Designing a minibinder for a DUF6789 family protein

The target is a DUF6789 family protein from Catalinimonas, possibly just one domain of it.

Target sequence: MMEKSLFKKIVYPALSATSTMTMFSYAVSYLVNDQFKEPKLLSSLFLSPGRQKANEPPVGGFLLHYLVGMIFATVYQLFWKHIFRFPKWKDGIIYGTVCGLIGMLTWKLTFTLHKSPPDIKLKSYLFHLLIAHLIFGVTLTWTERKLGRKS

Starting binder sequence: MSESEEERLLKALELYALAEAEGVEDPEVYEAILSYYYDGDMEAYKALLDYLGDLGDDMDIMDKFMSGFIKGLIKILYKKLKKEDKKEEKE

The predicted pose of the binder on its target:
């Protein structure tokens, strides 16, 4: 019972929300021909500098990206829902905005403190991050509520 | 004295009926209904009624929007993969 609730409240929503935001980032990257792919940047900054070649999968970056998604989903359950007991999709937008502002700050600090950050359009990347986290927050709320109901 | 025990029982049963009608399986919802009944917290009753009262309509809106959005993302990504495959075939 508790393990099934953990998967329905945290694990599946985190996987769904992170996957949807990542698909958005990849789609935007292709549409505007810029580097907005979080997993590739994470691999480049933290795991293997120079490993991020055009056709090489950023496996470490994907794992780290989903771990961060799990953390945000856990914070959502332990703190956000404790304050806003039965959140609706609009509260998912608000949580996504909070996560996005945290993400923008964290990524800006990472690029500032890193010795050899990738050469990208950082302002555009950070703006896209805000939108991507809005998508994360809405998807998180939608998936959890959907899994809490009979199909 | 804002509620009698009978009034609180009837309101708790109303919340339960709404949850069952909406197919709610989340035990936190049913635990909150019981907490309202035992503690008599009118703010909890209002929050549960608001959540359960439009849950079906709210989920319908979200299902349509999210399905369309994700389908759009998949279409963009598939179209780009197909374009890259054709480029590699010509090289």
């Amino acid at each position: 019972m508790m393990e099934k609730s953990l998967f329905k409240k945290i694990v599946y929503p985190a996987l769904s929300a992170t996957s949807t935001m990542t698909m958005f980032s990849y789609a935007v990257s292709y549409l505007v021909n810029d580097q907005f792919k979080e997993p590739k940047l994470l691999s480049s900054l933290f795991l293997s500098p120079g490993r991020q070649k055009a056709n090489e999968p950023p496996v470490g970056g994907f794992l780290l990206h989903y771990l961060v998604g799990m953390i945000f989903a856990t914070v959502y359950q332990l703190f956000w829902k404790h304050i806003f007991r039965f959140p609706k999709w609009k509260d998912g937008i608000i949580y996504g905005t909070v996560c996005g502002l945290i993400g923008m700050l964290t990524w800006k600090l990472t690029f500032t403190l890193h010795k050899s950050p990738p050469d990208i359009k950082l302002k555009s990347y950070l703006f896209h991050l805000l939108i991507a986290h809005l998508i994360f927050g809405v998807t998180l709320t939608w998936t959890e509520r959907k899994l809490g109901r009979k199909s | 004295m804002s509620e009698s025990e009978e009034e609180r029982l009837l309101k708790a049963l109303e919340l339960y009926a709404l949850a069952e009608a909406e197919g709610v399986e989340d035990p936190e919802v049913y635990e909150a209904i019981l907490s309202y009944y035992y503690d008599g917290d009118m703010e909890a009753y209002k929050a549960l009624l608001d959540y359960l009262g439009d849950l079906g309509d709210d989920m319908d809106i979200m299902d349509k929007f999210m399905s369309g959005f994700i389908k759009g993302l998949i279409k963009i990504l598939y179209k780009k993969l197909k374009k890259e495959d054709k480029k590699e075939e010509k090289e």

All structures and outcomes here come from computation, and none from experiment.

What happens when the binder has tryptophan in place of Glu25 and valine in place of Ile70? The variant is predicted to be strongly deleterious, and its position on the target becomes uncertain. In the starting design, loop residue Glu25 forms a salt bridge with the target's Lys8, shares a backbone hydrogen bond with Gly148 and rests against Lys150. Ile70, in the binder's third helix, only grazes the target. Losing an acid beside lysines may be the cost, but the swaps are not tested separately. The starting design remains the current lead.

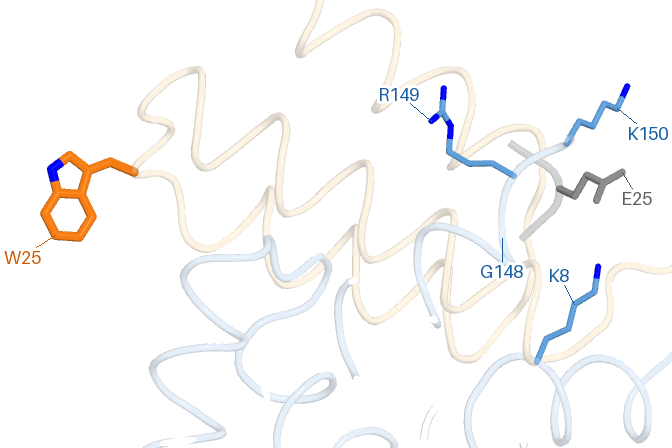
Tryptophan in place of Glu25, overlaid on the earlier pose near target Lys8, Gly148 and Lys150, with the old side chain gray, the new one orange and target residues blue. In every panel, a dashed line is a polar contact in that particular model; a bond that most other predictions lack is treated as absent in the text.

How does the third helix take serine in place of Asp50 and histidine in place of Asp58? The pair is predicted to be harmful and is dropped. Asp50 forms a salt bridge and a hydrogen bond with the target's Lys88, while serine makes no lasting contact. Histidine lies against the target's Trp89 but gives up Asp58's hydrogen bond to it and its salt bridge to Arg145. This basic patch seems to favor acidic partners.

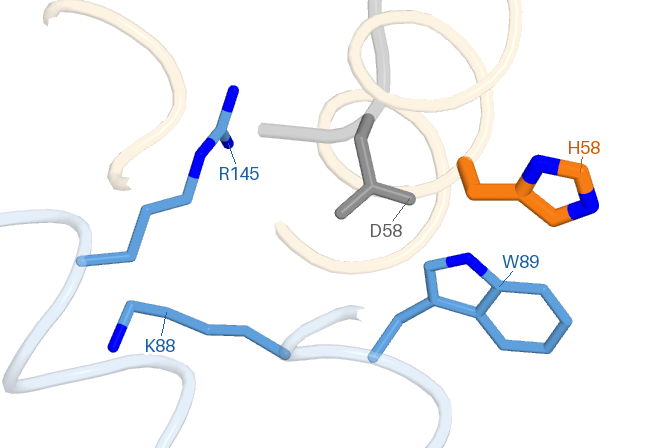
Histidine in place of Asp58, with target Lys88, Trp89 and Arg145.

What about aspartate in place of Gly23 and valine in place of Leu77? These swaps are predicted to be very harmful, leaving no reliable binding arrangement, so the current lead stays. Gly23 sits in a loop and hydrogen bonds backbone to backbone with the target's Lys150. Leu77, in the third helix, nestles against the target's Met23, Tyr26 and Ala27. Aspartate may restrict the loop's shape, or valine may be too short for that hydrophobic surface.

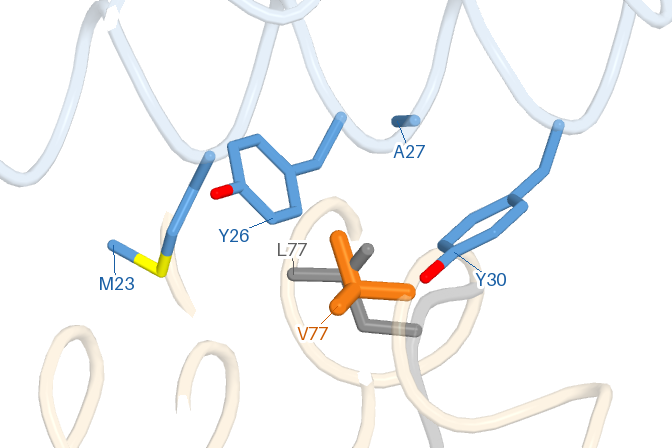
Valine in place of Leu77, with target Met23, Tyr26, Ala27 and Tyr30.

What comes of tyrosine in place of Leu55 and glutamate in place of Asp58? The combination is predicted to be beneficial and becomes the current lead. Leu55 lies against the target's Arg149, and tyrosine keeps that contact while adding packing and a backbone hydrogen bond at Arg145. Glutamate preserves the salt bridge to Arg145, packs against the target's Lys88 and Trp89, and hydrogen bonds to the Trp89 backbone. Their extra reach may together outweigh the loss of binder Glu25's salt bridge.

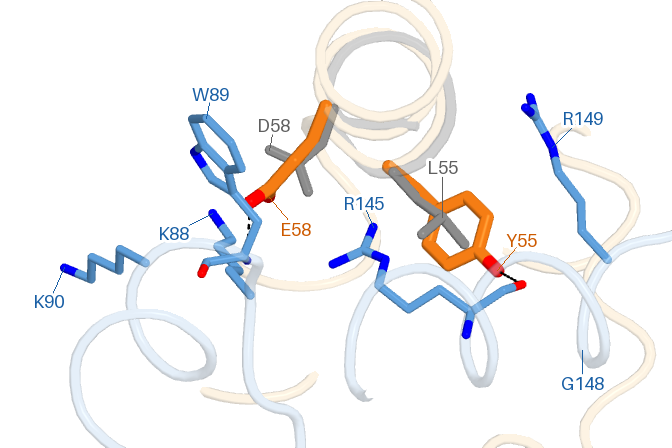
Tyrosine in place of Leu55 and glutamate in place of Asp58, with target Lys88, Trp89, Arg145 and Arg149.

How does the binder fare with isoleucine in place of Leu48 and glycine in place of Asp63? This variant is predicted to be severely deleterious and cannot be placed on the target with confidence, so it is discarded. Leu48 leans on the target's Phe86, and Asp63 hydrogen bonds to the target's Trp142 and pairs with Lys146. Glycine can supply neither side-chain interaction and tends to loosen a helix, though isoleucine's different branching could also matter.

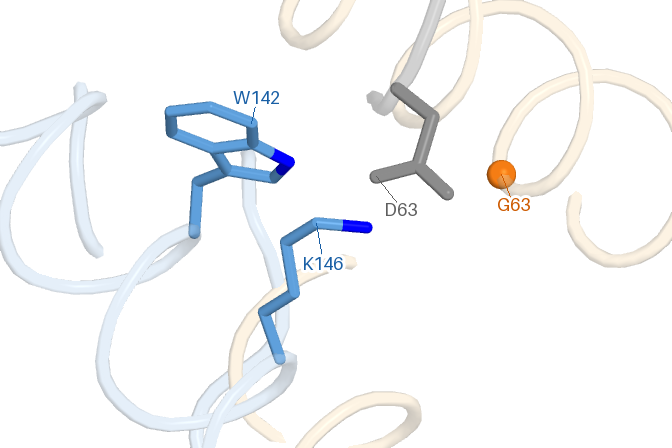
Glycine in place of Asp63, overlaid on the earlier pose beside target Trp142 and Lys146.

What follows from asparagine in place of Asp39 and phenylalanine in place of Ile61? The variant is predicted to be helpful, and both swaps enter the current lead. Position 39, in the second helix, has no persistent target contact either way. Ile61 has none either, but phenylalanine reaches from the third helix to the target's Trp89. That aromatic packing is the likelier explanation, although it is not tested alone.

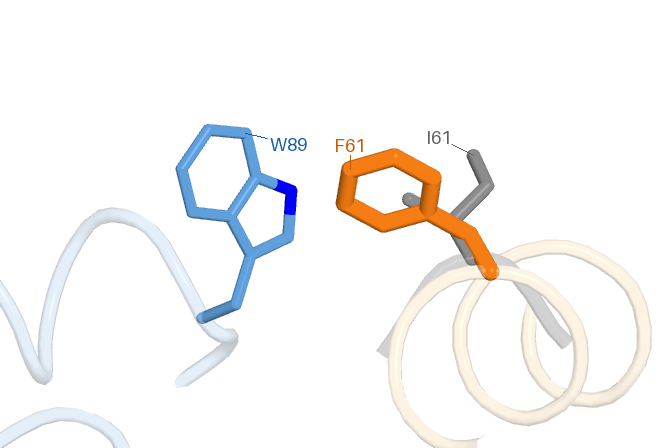
Phenylalanine in place of Ile61, with target Trp89.

What is the effect of leucine in place of Asp41 and valine in place of Leu73? It is predicted to be highly harmful, with no dependable model of the complex, and neither swap is kept. Loop residue Asp41 only brushes the target's Arg85, whereas Leu73 sits against the target's Met23 and Phe24. Valine is shorter and less suited to a helix, so it may leave that hydrophobic patch poorly covered.

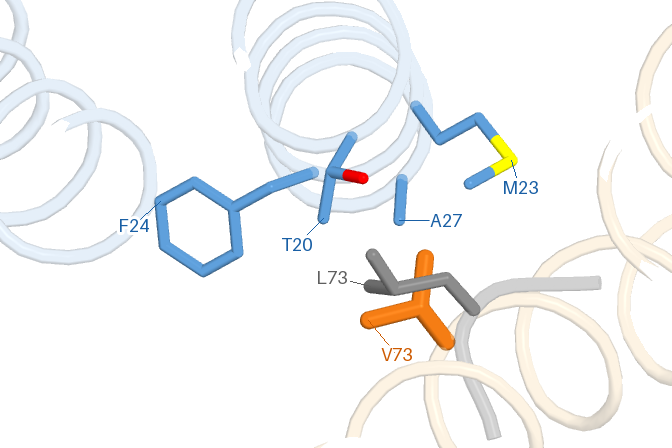
Valine in place of Leu73, with target Thr20, Met23, Phe24 and Ala27.

Where do serine in place of Ala47 and valine in place of Glu58 take the design? Together they are predicted to be strongly deleterious, and the current lead stands. Position 47 merely trades a faint contact with the target's Phe86 for one with Arg85. Valine still touches the target's Trp89 but loses glutamate's backbone hydrogen bond there and its packing against Lys88 and Arg145. Hydrophobic contact alone appears to be a poor substitute.

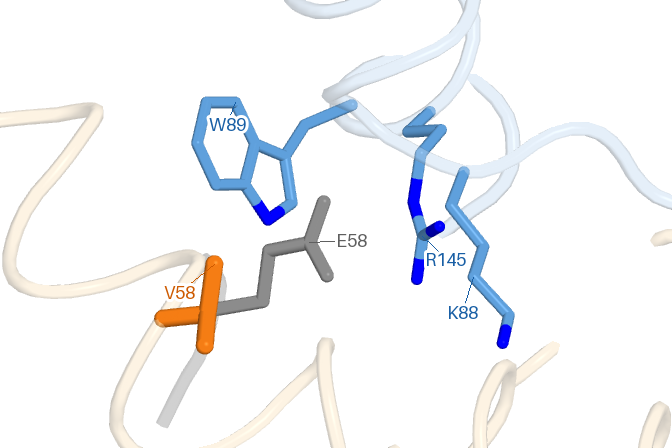
Valine in place of Glu58, with target Lys88, Trp89 and Arg145.

What do aspartate in place of Glu43 and phenylalanine in place of Ile70 do? The pair is predicted to be neutral and is not carried forward. Either acid at 43 just skims the target's Arg85. Phenylalanine keeps isoleucine's contact with the target's Thr20 and adds Trp142, so the ring seems to fit without a net gain.

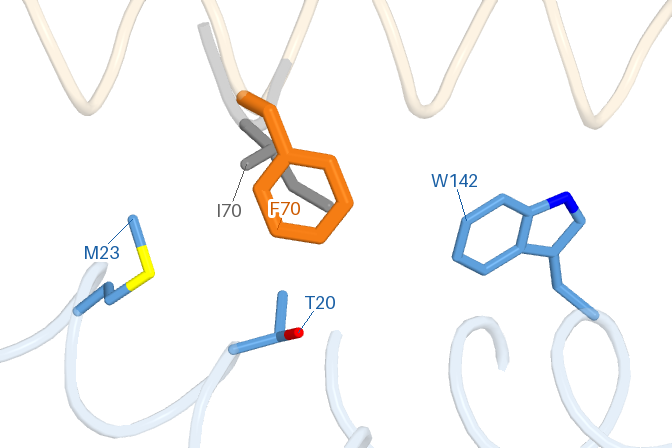
Phenylalanine in place of Ile70, with target Thr20, Met23 and Trp142.

What if the binder carries leucine in place of Glu58 and alanine in place of Phe61? The variant is predicted to be very harmful and is set aside. Like valine, leucine retains only the packing against the target's Trp89, and alanine loses Phe61's contact with that same ring. Every variant without an acid at 58 has fared worse, which suggests that the carboxylate matters, though each also carries another swap.

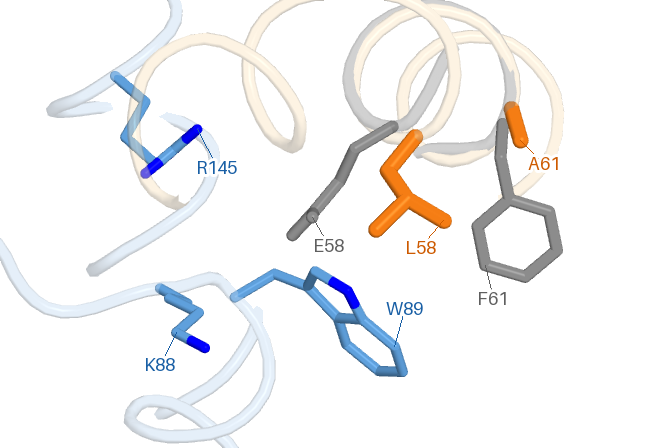
Leucine in place of Glu58 and alanine in place of Phe61, with target Lys88, Trp89 and Arg145.

How do glutamate in place of Asp50 and aspartate in place of Met59 compare with the current lead? They are predicted to be sharply deleterious and are rejected. Glutamate keeps the salt bridge to the target's Lys88 but loses the hydrogen bond. Met59 lies along the target's Arg145, Lys146 and Arg149, while aspartate forms salt bridges with the arginines and leaves Lys146. Meanwhile, binder Glu22 loses its bonds to Arg149. New charge pairs may not repay the loss of existing bonds and methionine's flexible packing.

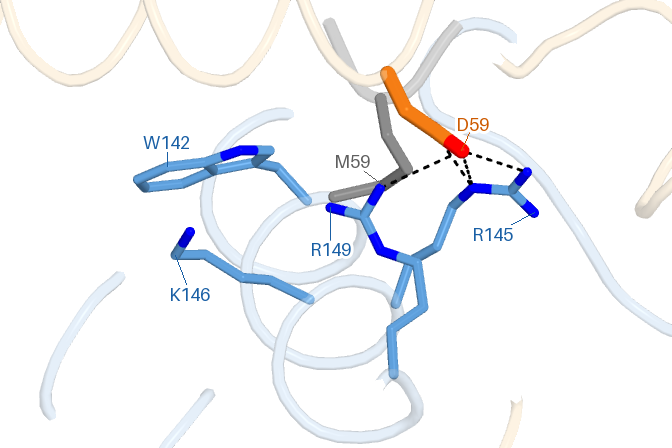
Aspartate in place of Met59, with target Trp142, Arg145, Lys146 and Arg149.

What results from alanine in place of Gly53 and leucine in place of Phe69? This variant is predicted to be beneficial and takes over as the current lead. Neither residue at 53 holds a target contact, and leucine keeps Phe69's packing against the target's Ile135 while losing Thr20. The contacts do not explain the gain. Both new residues favor helices, so a steadier third helix is one possibility.

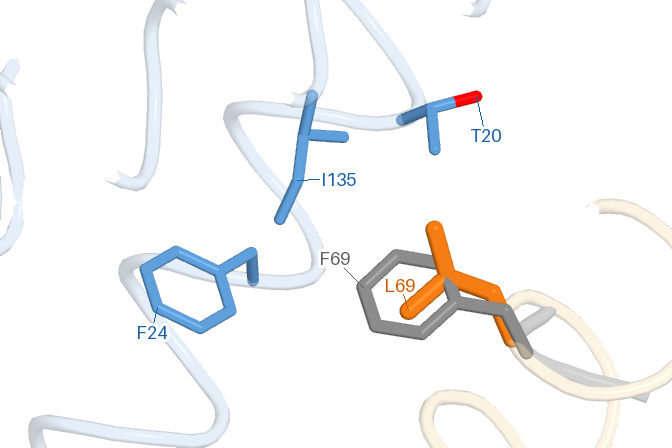
Leucine in place of Phe69, with target Thr20, Phe24 and Ile135.

What happens with tryptophan in place of Glu22 and tryptophan in place of Met59? The swaps are predicted to be severely harmful, and the current lead is unchanged. Glu22, in the first helix, has a salt bridge and a hydrogen bond to the target's Arg149, which its replacement hardly reaches. Tryptophan at 59 meets the target's Trp142 and Arg145 but abandons Lys146 and Arg149. As with aspartate at 59, the loss coincides with disruption around Arg149, hinting that this residue is an anchor.

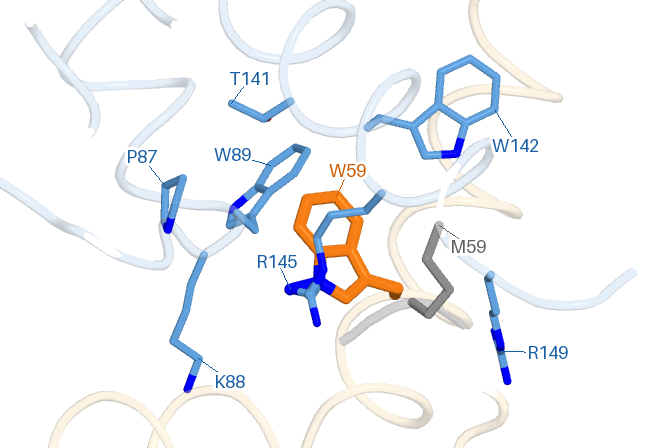
Tryptophan in place of Met59, with target Trp89, Trp142, Arg145 and Arg149.

How does the binder respond to phenylalanine in place of Ile70 and tyrosine in place of Ile74? The pair is predicted to be deleterious and is not adopted. Phenylalanine extends position 70's packing from the target's Trp142 to Thr20 and Met23, but tyrosine loses Ile74's contact with Met23. Since phenylalanine at 70 is part of an earlier variant predicted to be harmless, tyrosine is the stronger suspect, although the surrounding sequence now differs.

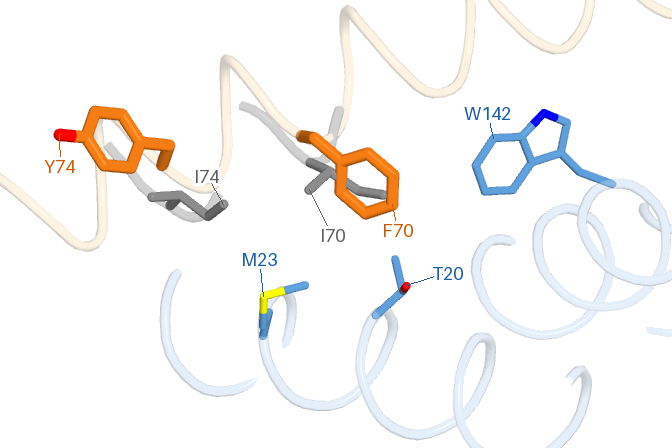
Phenylalanine in place of Ile70 and tyrosine in place of Ile74, with target Thr20, Met23 and Trp142.

What about isoleucine in place of Val24 and glycine in place of Lys82? This variant is predicted to be harmful, so the current lead holds. Loop position 24 grazes the target's Gly148 with either residue, and isoleucine also brushes Arg149. Position 82 makes no sustained contact, while binder Tyr51 loses its packing on the target's Pro87. These small shifts explain little, and glycine may simply weaken the third helix.

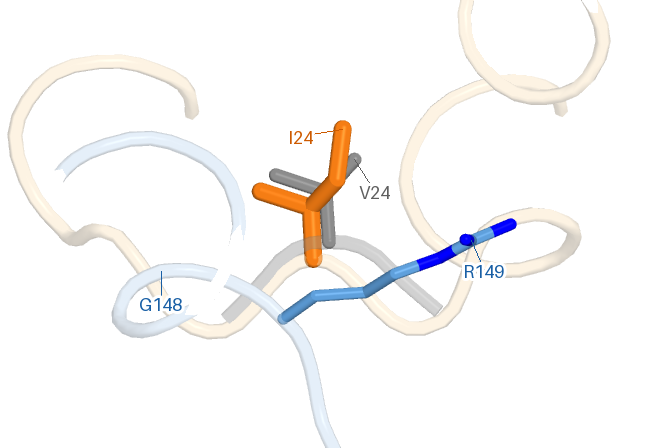
Isoleucine in place of Val24, with target Gly148 and Arg149.

The best design overall carries Asn39, Ala53, Tyr55, Glu58, Phe61 and Leu69. It is predicted to be far better than the start, and its interface is modelled with confidence.

Final binder sequence: MSESEEERLLKALELYALAEAEGVEDPEVYEAILSYYYNGDMEAYKALLDYLADYGDEMDFMDKFMSGLIKGLIKILYKKLKKEDKKEEKE

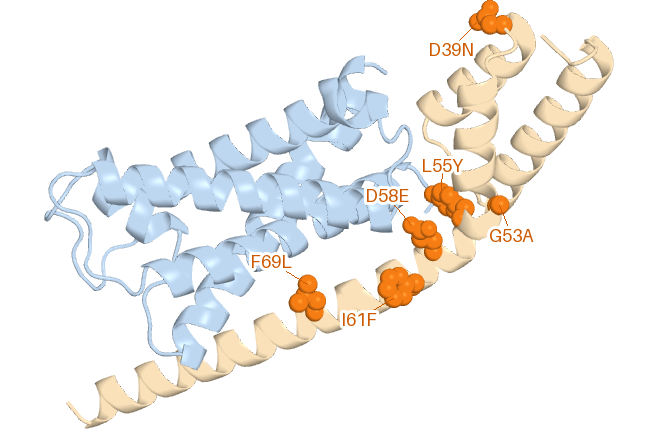
The whole final complex, with the target pale blue, the binder pale orange and the changed side chains as orange spheres.

The predictions favor a long binder helix that is rich in acids along one stretch and hydrophobic along the next, though paired swaps leave individual contributions uncertain. Against the target's basic residues, they favor aspartate at binder position 50 for Lys88, glutamate at 58 for Lys88 and the Trp89 backbone, and aspartate at 63 for Trp142 and Lys146. Tyrosine at 55 and methionine at 59 suit the target's Arg145 and Arg149, and phenylalanine at 61 suits its Trp89. Binder Glu22, Gly23 and Glu25 hold the target's tail from Gly148 to Lys150, and Leu48 meets its Phe86.

Farther along, the predictions favor leucine at 69 against the target's Ile135, and Leu73, Ile74 and Leu77 over the hydrophobic surface around its Met23. They argue against removing the interface acids, shortening Leu73 or Leu77 to valine, putting aspartate or tryptophan at 59, and introducing glycine into the long helix.